A phenylalanine on one strand of the target, an ABM domain-containing protein from Alphaproteobacteria, lay at the heart of this site, ringed by hydrophobic side chains from a 92-residue minibinder. All structures and verdicts here came from computed predictions, not from measurement.

Target sequence: MFVSRRTMIGGAAAAMLLAGRAWGMEAHTMEEIDESQVYGLIGQMKAAPGRRDELIGYLVEGSAAMPGNLGYRVWKDRADADAIWITEVWKDEASHKASLQLPQVQEAIRKARPIIAGFGARAEVSPVGGAAPE

Starting binder: SLEKELKRLGRVFRKLAKEGNYDLARVAFSQFLETQRKYDAENPDEINEELDKLYIELMERFNKIQSEKQPNYTKEELEELKKKVKEELKKQ

Computed backbone of the complex, before any changes:
């Protein structure tokens, strides 16, 4: 997409820009986010008894480098030792659907499914605001 | 075979979900998960792309159902639902 910025390979103006600036500093044009399309998911999974940490490992491993993902976090349920919650944020719903075809996601699902005891509540959500933790 | 049973459960689940029979669809999906675990235990190193795709499809369809309703069943209601799923499986 933003391959390298449209590099003006000629011209004194291009040379001064390159000399005075870091590559990739124009971030606003790299992946513009239409907030009205942002797609969030909150869902629960249950692991087989004693296998929750193993399940978390597979899911975290499979979540790397997913195009269109804006956030992916796995949470331990504090009351149910077999339960986890997953919060996901995507630039749009299509990106989420496409992620299911990624090889690393499919492999994570295959590794995890023998120890998934069930799927619980789920919500599809839209963002309206909030502060990011630091 | 367990592979054939997984495919039959997939067809039953899709039919029930399309018809809006979410109570029956949830029971069929629970049986699908159990059957998948049996298959995986008997075939621990096997990669079966067709069954992998089926699992992902049914998981996503089930997740949509989980957004809709979460009814409580009595033991009698659950047993009746299981009986109906078995009847649907015989039709496949």
């Amino acid at each position: 997409m933003f391959v390298s910025r449209r590099t003006m390979i000629g011209g004194a103006a291009a040379a001064m820009l390159l000399a005075g600036r870091a590559w990739g500093m124009e971030a606003h044009t790299m992946e513009e986010i239409d907030e009205s399309q942002v797609y969030g998911l909150i869902g629960q999974m249950k692991a087989a008894p004693g296998r929750r940490d193993e399940l978390i490992g597979y899911l975290v491993e499979g979540s790397a480098a997913m195009p269109g993902n804006l956030g992916y976090r796995v949470w331990k349920d504090r009351a149910d030792a077999d339960a986890i919650w997953i919060t996901e944020v995507w630039k749009d719903e299509a990106s989420h659907k496409a992620s299911l075809q990624l090889p690393q996601v499919q492999e994570a699902i295959r590794k995890a499914r023998p120890i998934i005891a069930g799927f619980g509540a789920r919500a599809e959500v839209s963002p309206v605001g909030g502060a990011a933790p630091e | 075979s367990l592979e054939k049973e997984l495919k039959r459960l997939g067809r039953v689940f899709r039919k029930l979900a399309k018809e809006g029979n979410y109570d029956l669809a949830r029971v069929a999906f629970s049986q699908f998960l159990e059957t998948q675990r049996k298959y995986d235990a008997e075939n621990p190193d096997e990669i079966n792309e067709e069954l992998d795709k089926l699992y992902i499809e049914l998981m996503e369809r089930f997740n949509k159902i989980q957004s809709e309703k979460q009814p409580n069943y009595t033991k009698e209601e659950l047993e009746e639902l299981k009986k109906k799923v078995k009847e649907e499986l015989k039709k496949q």

That phenylalanine, target F119, was covered by binder F29 and L33 from helix 2 and by M59 and F62 from helix 3. Nearby, R113 on a target helix formed salt bridges with binder D40 and D52, while binder Q36 and Y55 rested against it. Each mutant was built on the best design so far, called the template, and compared with it.

Under the I56N/M59T/N63D mutant, interaction with the target was predicted to be strongly disfavoured. In binder helix 3, I56 had lain against target Q106 and I109, M59 against target F119, and N63 against target R122. The mutant could not be placed reliably on the target. Making two hydrophobic contact residues polar was a plausible cause, though no single substitution could be blamed.

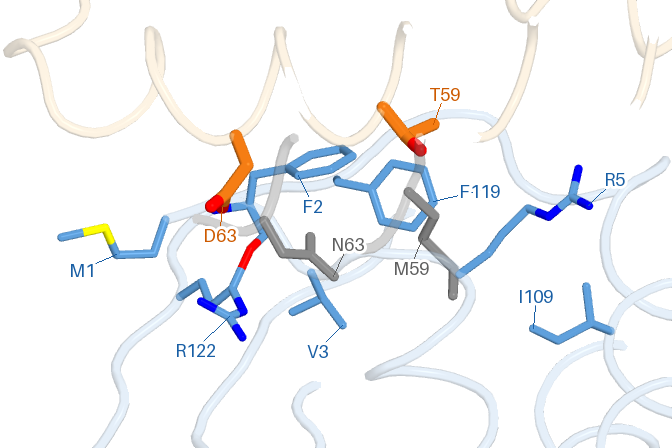
Binder substitutions N63D and M59T near target I109, F119 and R122, with old side chains in gray, new ones in orange and target residues in blue. Each close-up shows one of several predicted models, with close polar atoms joined by dashes; the text counts only contacts that most of the models share.

Next, K64Y was examined, and predicted binding was essentially unaffected. This helix 3 lysine had formed salt bridges with target E93 and E124, but also sat close to the positive charge of target R122. The tyrosine only grazed R122. Losing attraction and repulsion together may have evened out, or the salt bridges may have been worth little. The template was unchanged.

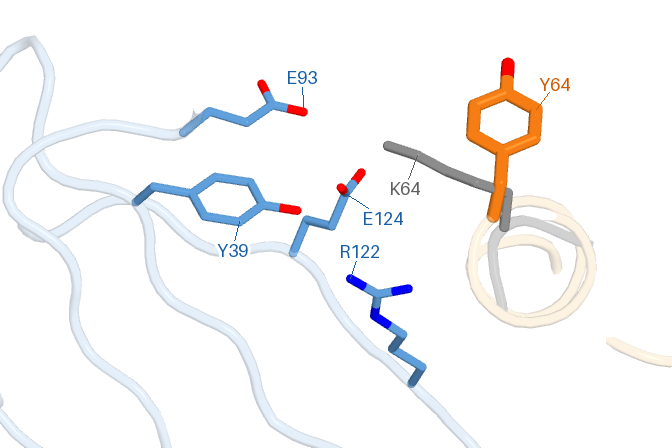
Binder K64Y among target Y39, E93, R122 and E124.

In terms of predicted binding, F29K was a step backward from the template. The helix 2 phenylalanine had leaned on target F119, whereas the lysine found no lasting partner. Binder L33 also lost F119, R37 lost its hydrogen bond to the target I116 backbone, and K64 lost its salt bridge to target E93. New contacts, from binder K53 to target Q106 and binder E60 to target R122, apparently could not make up for the thinner hydrophobic cover on F119.

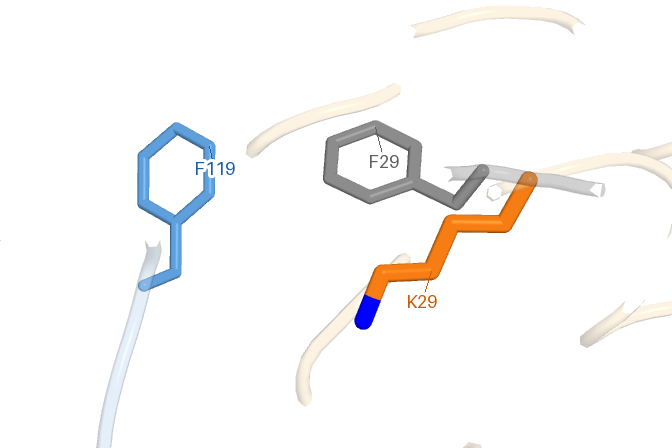
Binder F29K beside target F119.

With Q36M introduced, the computed affinity of the binder for the target rose. Both side chains at this helix 2 position lay against target R113, and binder D40 now pressed on that arginine as well as pairing with its charge. An arginine offers a hydrocarbon stem and a flat face besides its charge, and flexible, nonpolar methionine probably suited those surfaces better than glutamine did. This mutant became the template.

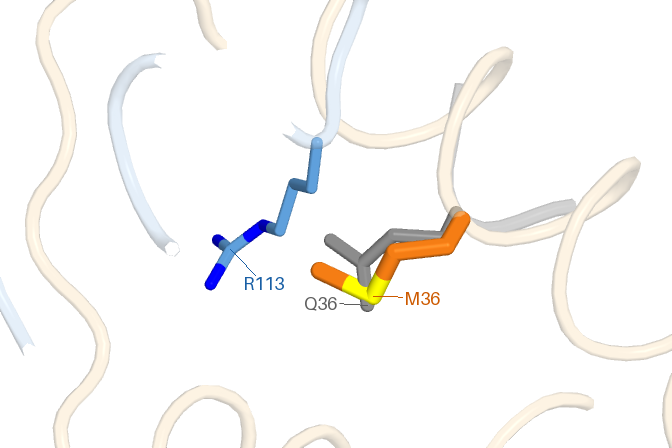
Binder Q36M beside target R113.

Modelled binding with D40W/I47D/Y55R worsened sharply, and no dependable complex emerged. Binder D40 had paired with target R113 and touched P114, the loop residue I47 had met target R110, and Y55 had covered target I109 and R113. The mutant removed a negative charge from beside R113 and added a positive one, along with a bulky tryptophan. Repulsion or crowding could have contributed, but the effects were not separated.

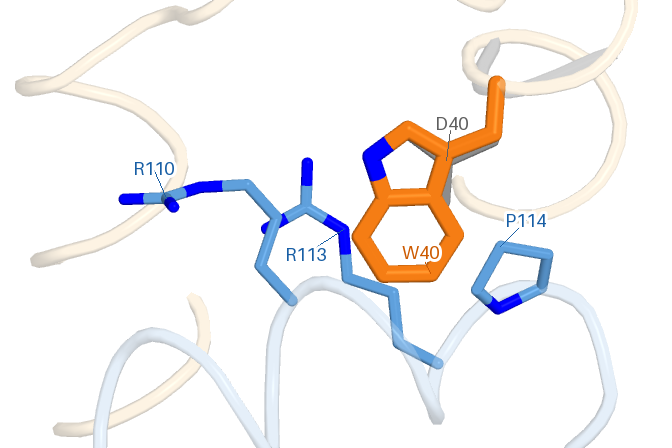
Binder D40W near target R110, R113 and P114, with the mutant laid onto the template's pose.

Under Y55Q, the interaction was expected to be heavily disfavoured. The helix 3 tyrosine had rested on target I109 and R113, and with glutamine there the binder had no well-defined position. Because this substitution came alone, it showed how sensitive position 55 was. The likely loss was the broad aromatic surface, which a slim polar amide could not replace.

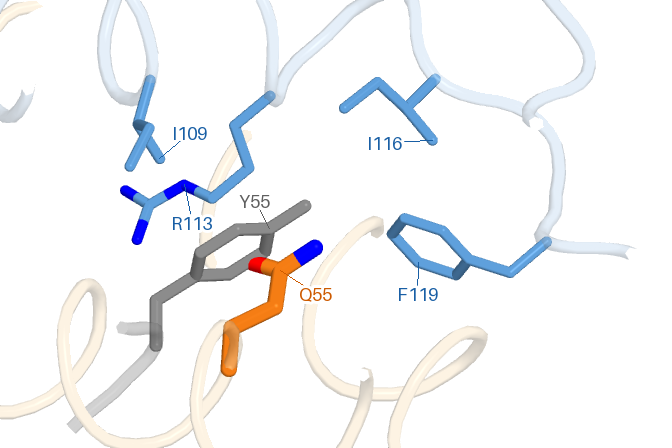
Binder Y55Q with target I109, R113, I116 and F119.

R37Y was examined next, and it greatly diminished predicted binding. From helix 2, the arginine had lain along target P114 and hydrogen-bonded to the backbone of target I116. The mutant gave no trustworthy arrangement to inspect. Tyrosine can donate a hydrogen bond too, but its rigid ring probably could not follow the path of the long, flexible arginine.

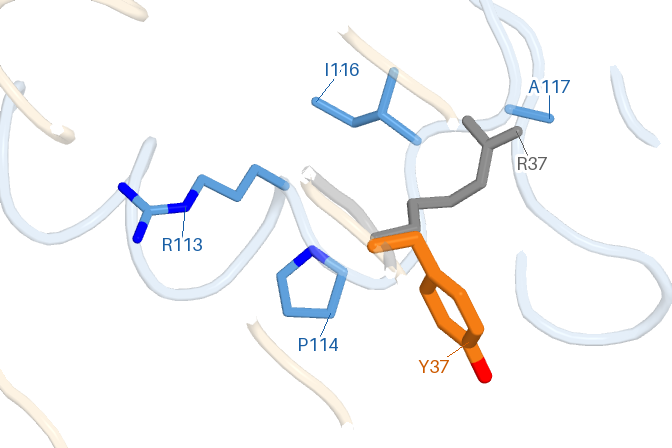
Binder R37Y, overlaid on the template's pose, near target R113, P114, I116 and A117.

For computed binding, D40K/N63Y/Q70V was a long step backward, leaving the bound position uncertain. D40K reversed the charge of a salt-bridge partner of target R113, and N63Y put a large ring where a small amide had met target R122. Binder Q70, in a loop, had made no persistent contact. The charge reversal was the most obvious suspect, although it was never tested alone.

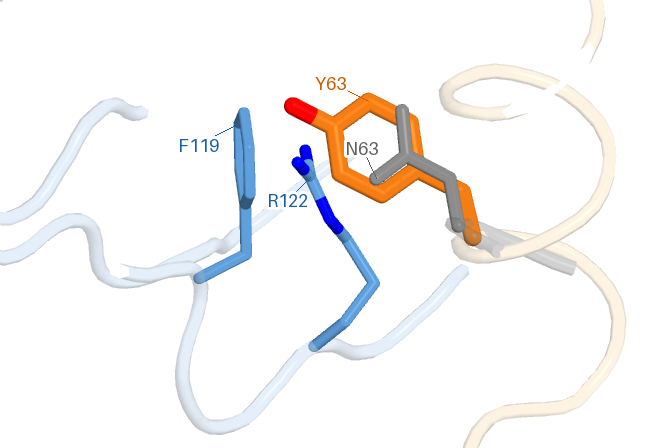
Binder N63Y beside target F119 and R122, with the mutant placed in the template's pose.

With L33P introduced, predicted affinity fell steeply. The leucine had formed part of the cover on target F119, and the mutant had no convincing fit to the target. Proline lacks the backbone hydrogen that a helix needs for its internal bonding, so it may have distorted helix 2 and displaced neighbouring binder residues such as F29, M36 and R37. The result therefore said little about the value of the leucine contact itself.

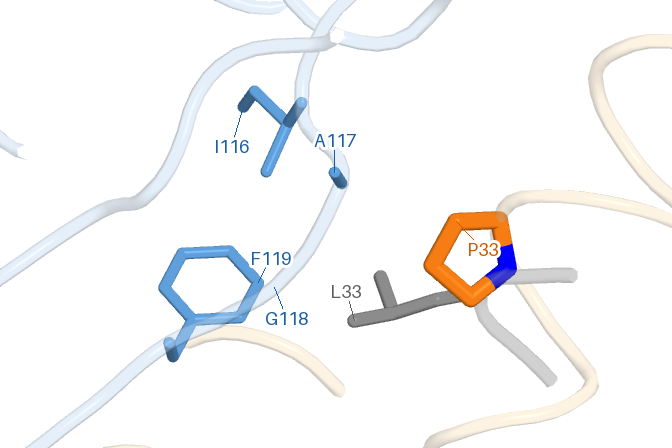
Binder L33P with target I116, A117, G118 and F119.

Binding with R37F was predicted to worsen severely. No reliable complex was left in place of the one in which the arginine met target P114 and the I116 backbone. A phenylalanine side chain cannot make that hydrogen bond at all. Since tyrosine had fared similarly despite its hydroxyl, the position seemed to need arginine's reach and shape as well as a donor group.

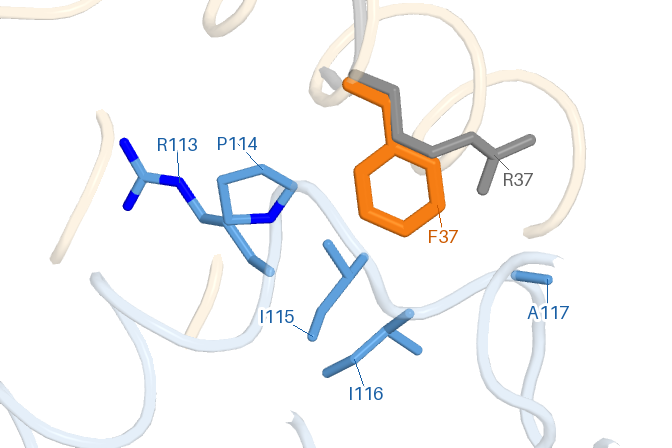
Binder R37F, superimposed on the template's pose, alongside target R113 through A117.

Under the E60Q mutant, the modelled interaction was about the same. Glutamate and glutamine at this helix 3 position both touched target L100. They are close in size, and a leucine offers no charge to pair with, so the acid was probably dispensable here. The template kept E60.

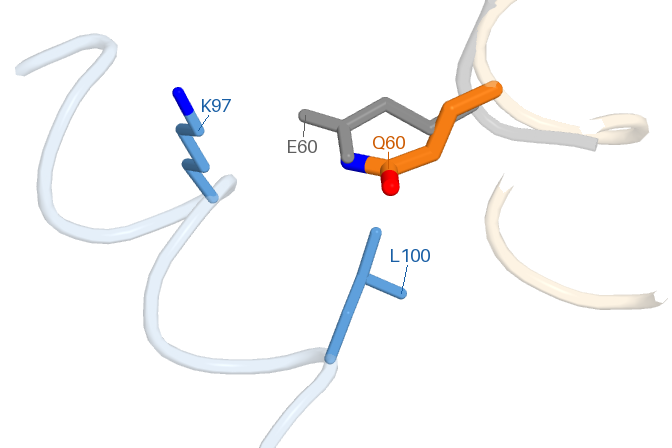
Binder E60Q near target K97 and L100.

When Y55F was examined, predicted binding was enhanced. The ring stayed against target I109 and R113 and also reached target F119, while binder D40 gave up its close packing on R113 but kept the salt bridge. Taken with Y55Q, this suggested that the ring was the useful part of the tyrosine and that its hydroxyl was unwelcome in these largely nonpolar surroundings. Y55F joined Q36M in the template.

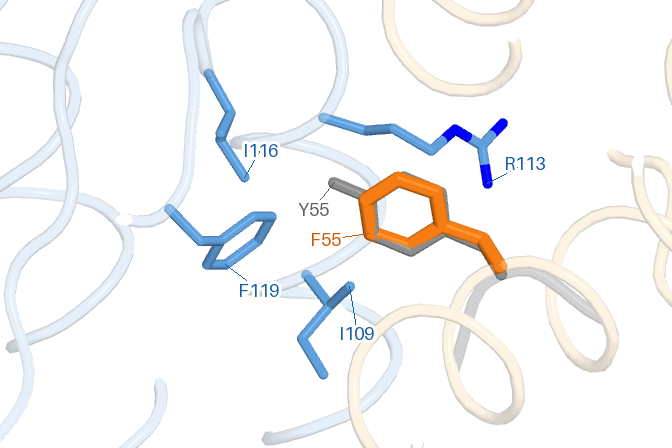
Binder Y55F among target I109, R113, I116 and F119.

In terms of expected binding, D40L was a setback relative to the template. The leucine still touched target R113 and P114, but could not form the aspartate's salt bridge, and binder I56 lost contact with target L100. Nonpolar side chains beside R113 had helped at binder positions 36 and 55, whereas at position 40 the negative charge appeared to be worth more than added hydrophobic surface.

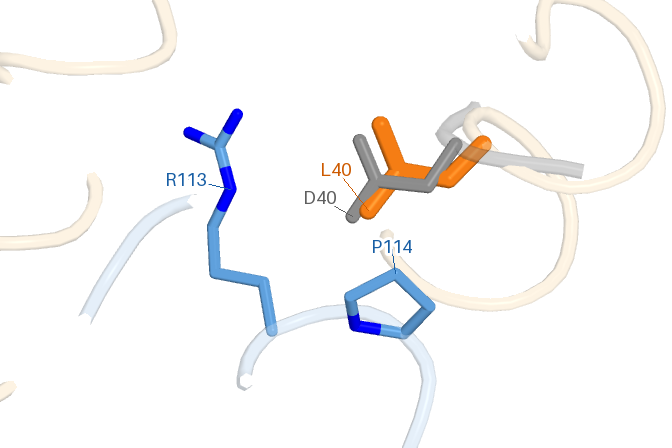
Binder D40L beside target R113 and P114.

With I47D/N63Q/S67K introduced, modelled affinity rose. In helix 3, the longer Q63 kept its contact with target R122, added a hydrogen bond to it and reached target F119. Binder S67 had only brushed target R122, A123 and E124, whereas K67 lay against R122 and formed a salt bridge with E124. In the loop, D47 retained little of the isoleucine's contact with target R110.

Neighbouring contacts changed too. Binder Q66 settled against target G120, hydrogen-bonded to the target F119 backbone and made a backbone-to-backbone hydrogen bond with target R122, while binder K64 lost its salt bridges to target E93 and E124. Closer engagement of the target strand probably explained the gain, but no substitution could be credited individually. All three entered the template.

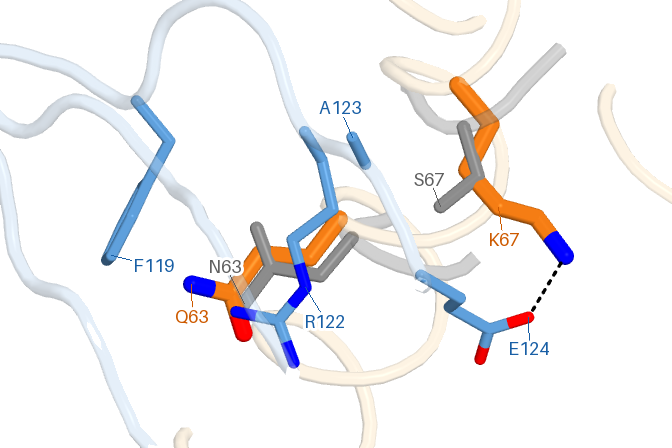
Binder S67K and N63Q with target F119, R122, A123 and E124.

Computed binding with Q31N/D40L/Q63G worsened greatly, and the binder could not be positioned with any certainty. Q31 in helix 2 had no regular target partner. D40L again removed a salt bridge to target R113, and Q63G deleted the side chain that met target F119 and R122 while putting a flexible glycine into a helix. D40L alone had cost less on the previous template, which suggested that the other substitutions added to the damage.

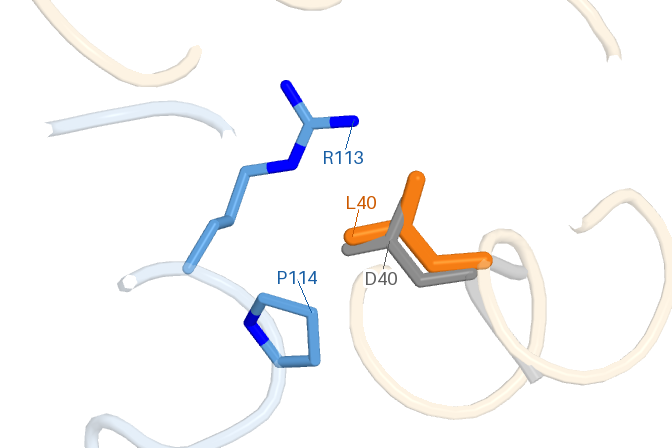
Binder D40L near target R113 and P114, with this mutant laid onto the template's pose.

Under M36D/E60M/Q63L, the interaction was predicted to be strongly disfavoured, with no credible bound arrangement. Binder M36 had rested on target R113, E60 on target L100, and Q63 on target F119 and R122. A short aspartate lacked methionine's nonpolar surface, and leucine could not make glutamine's side-chain hydrogen bonds. Either loss might have mattered, but the contacts could not show which, or whether E60M contributed.

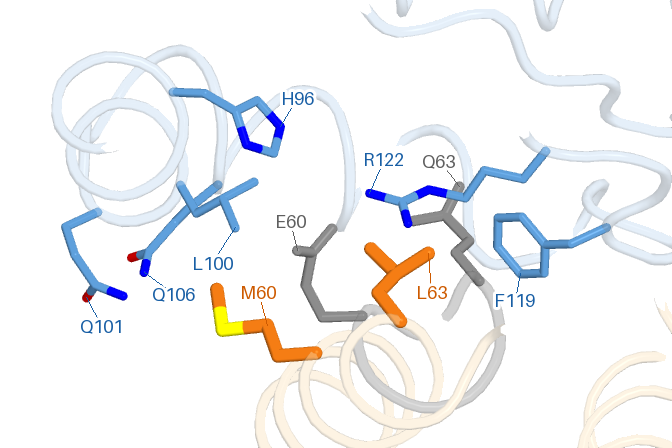
Binder Q63L and E60M near target H96, L100, F119 and R122.

The best design overall carried Q36M/I47D/Y55F/N63Q/S67K. It was predicted to bind far better than the starting binder, and its interface was modelled with confidence.

Final binder: SLEKELKRLGRVFRKLAKEGNYDLARVAFSQFLETMRKYDAENPDEDNEELDKLFIELMERFQKIQKEKQPNYTKEELEELKKKVKEELKKQ

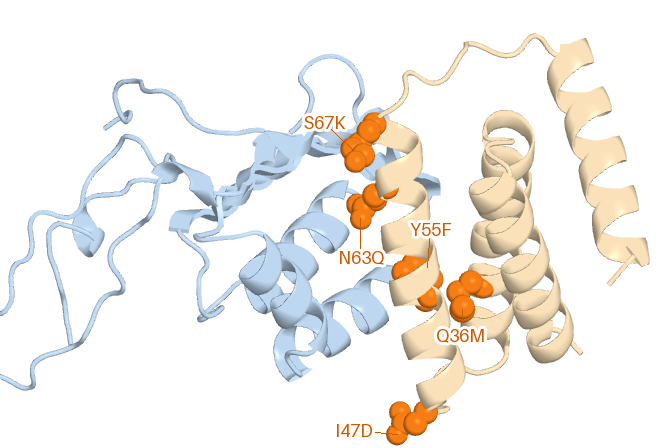
The whole final complex, with the target in pale blue, the binder in pale orange and the side chains that differ from the start as orange spheres.

The predictions favoured a binder that met target R113 with both charge and nonpolar surface: aspartates at binder positions 40 and 52, methionine at 36, and an aromatic ring at 55, preferably phenylalanine. They also favoured hydrophobic cover for target F119, supplied by binder F29, M59 and F62, with I56 against target L100 and I109. Arginine was preferred at binder position 37, where it reached the target I116 backbone. Along the target strand from F119 to E124, the favoured arrangement used the long polar side chains of binder Q63, Q66 and K67. The case for binder positions 52, 56, 59, 62, 63, 66 and 67 rested on contacts or combined substitutions, not on isolated tests.

Binder positions 60 and 64 each tolerated a substitution with little predicted effect. The changes to avoid, on this evidence, were lysine at 29, proline within helix 2, aromatic rings at 37, loss of the acid at 40, and a polar side chain in place of the ring at 55.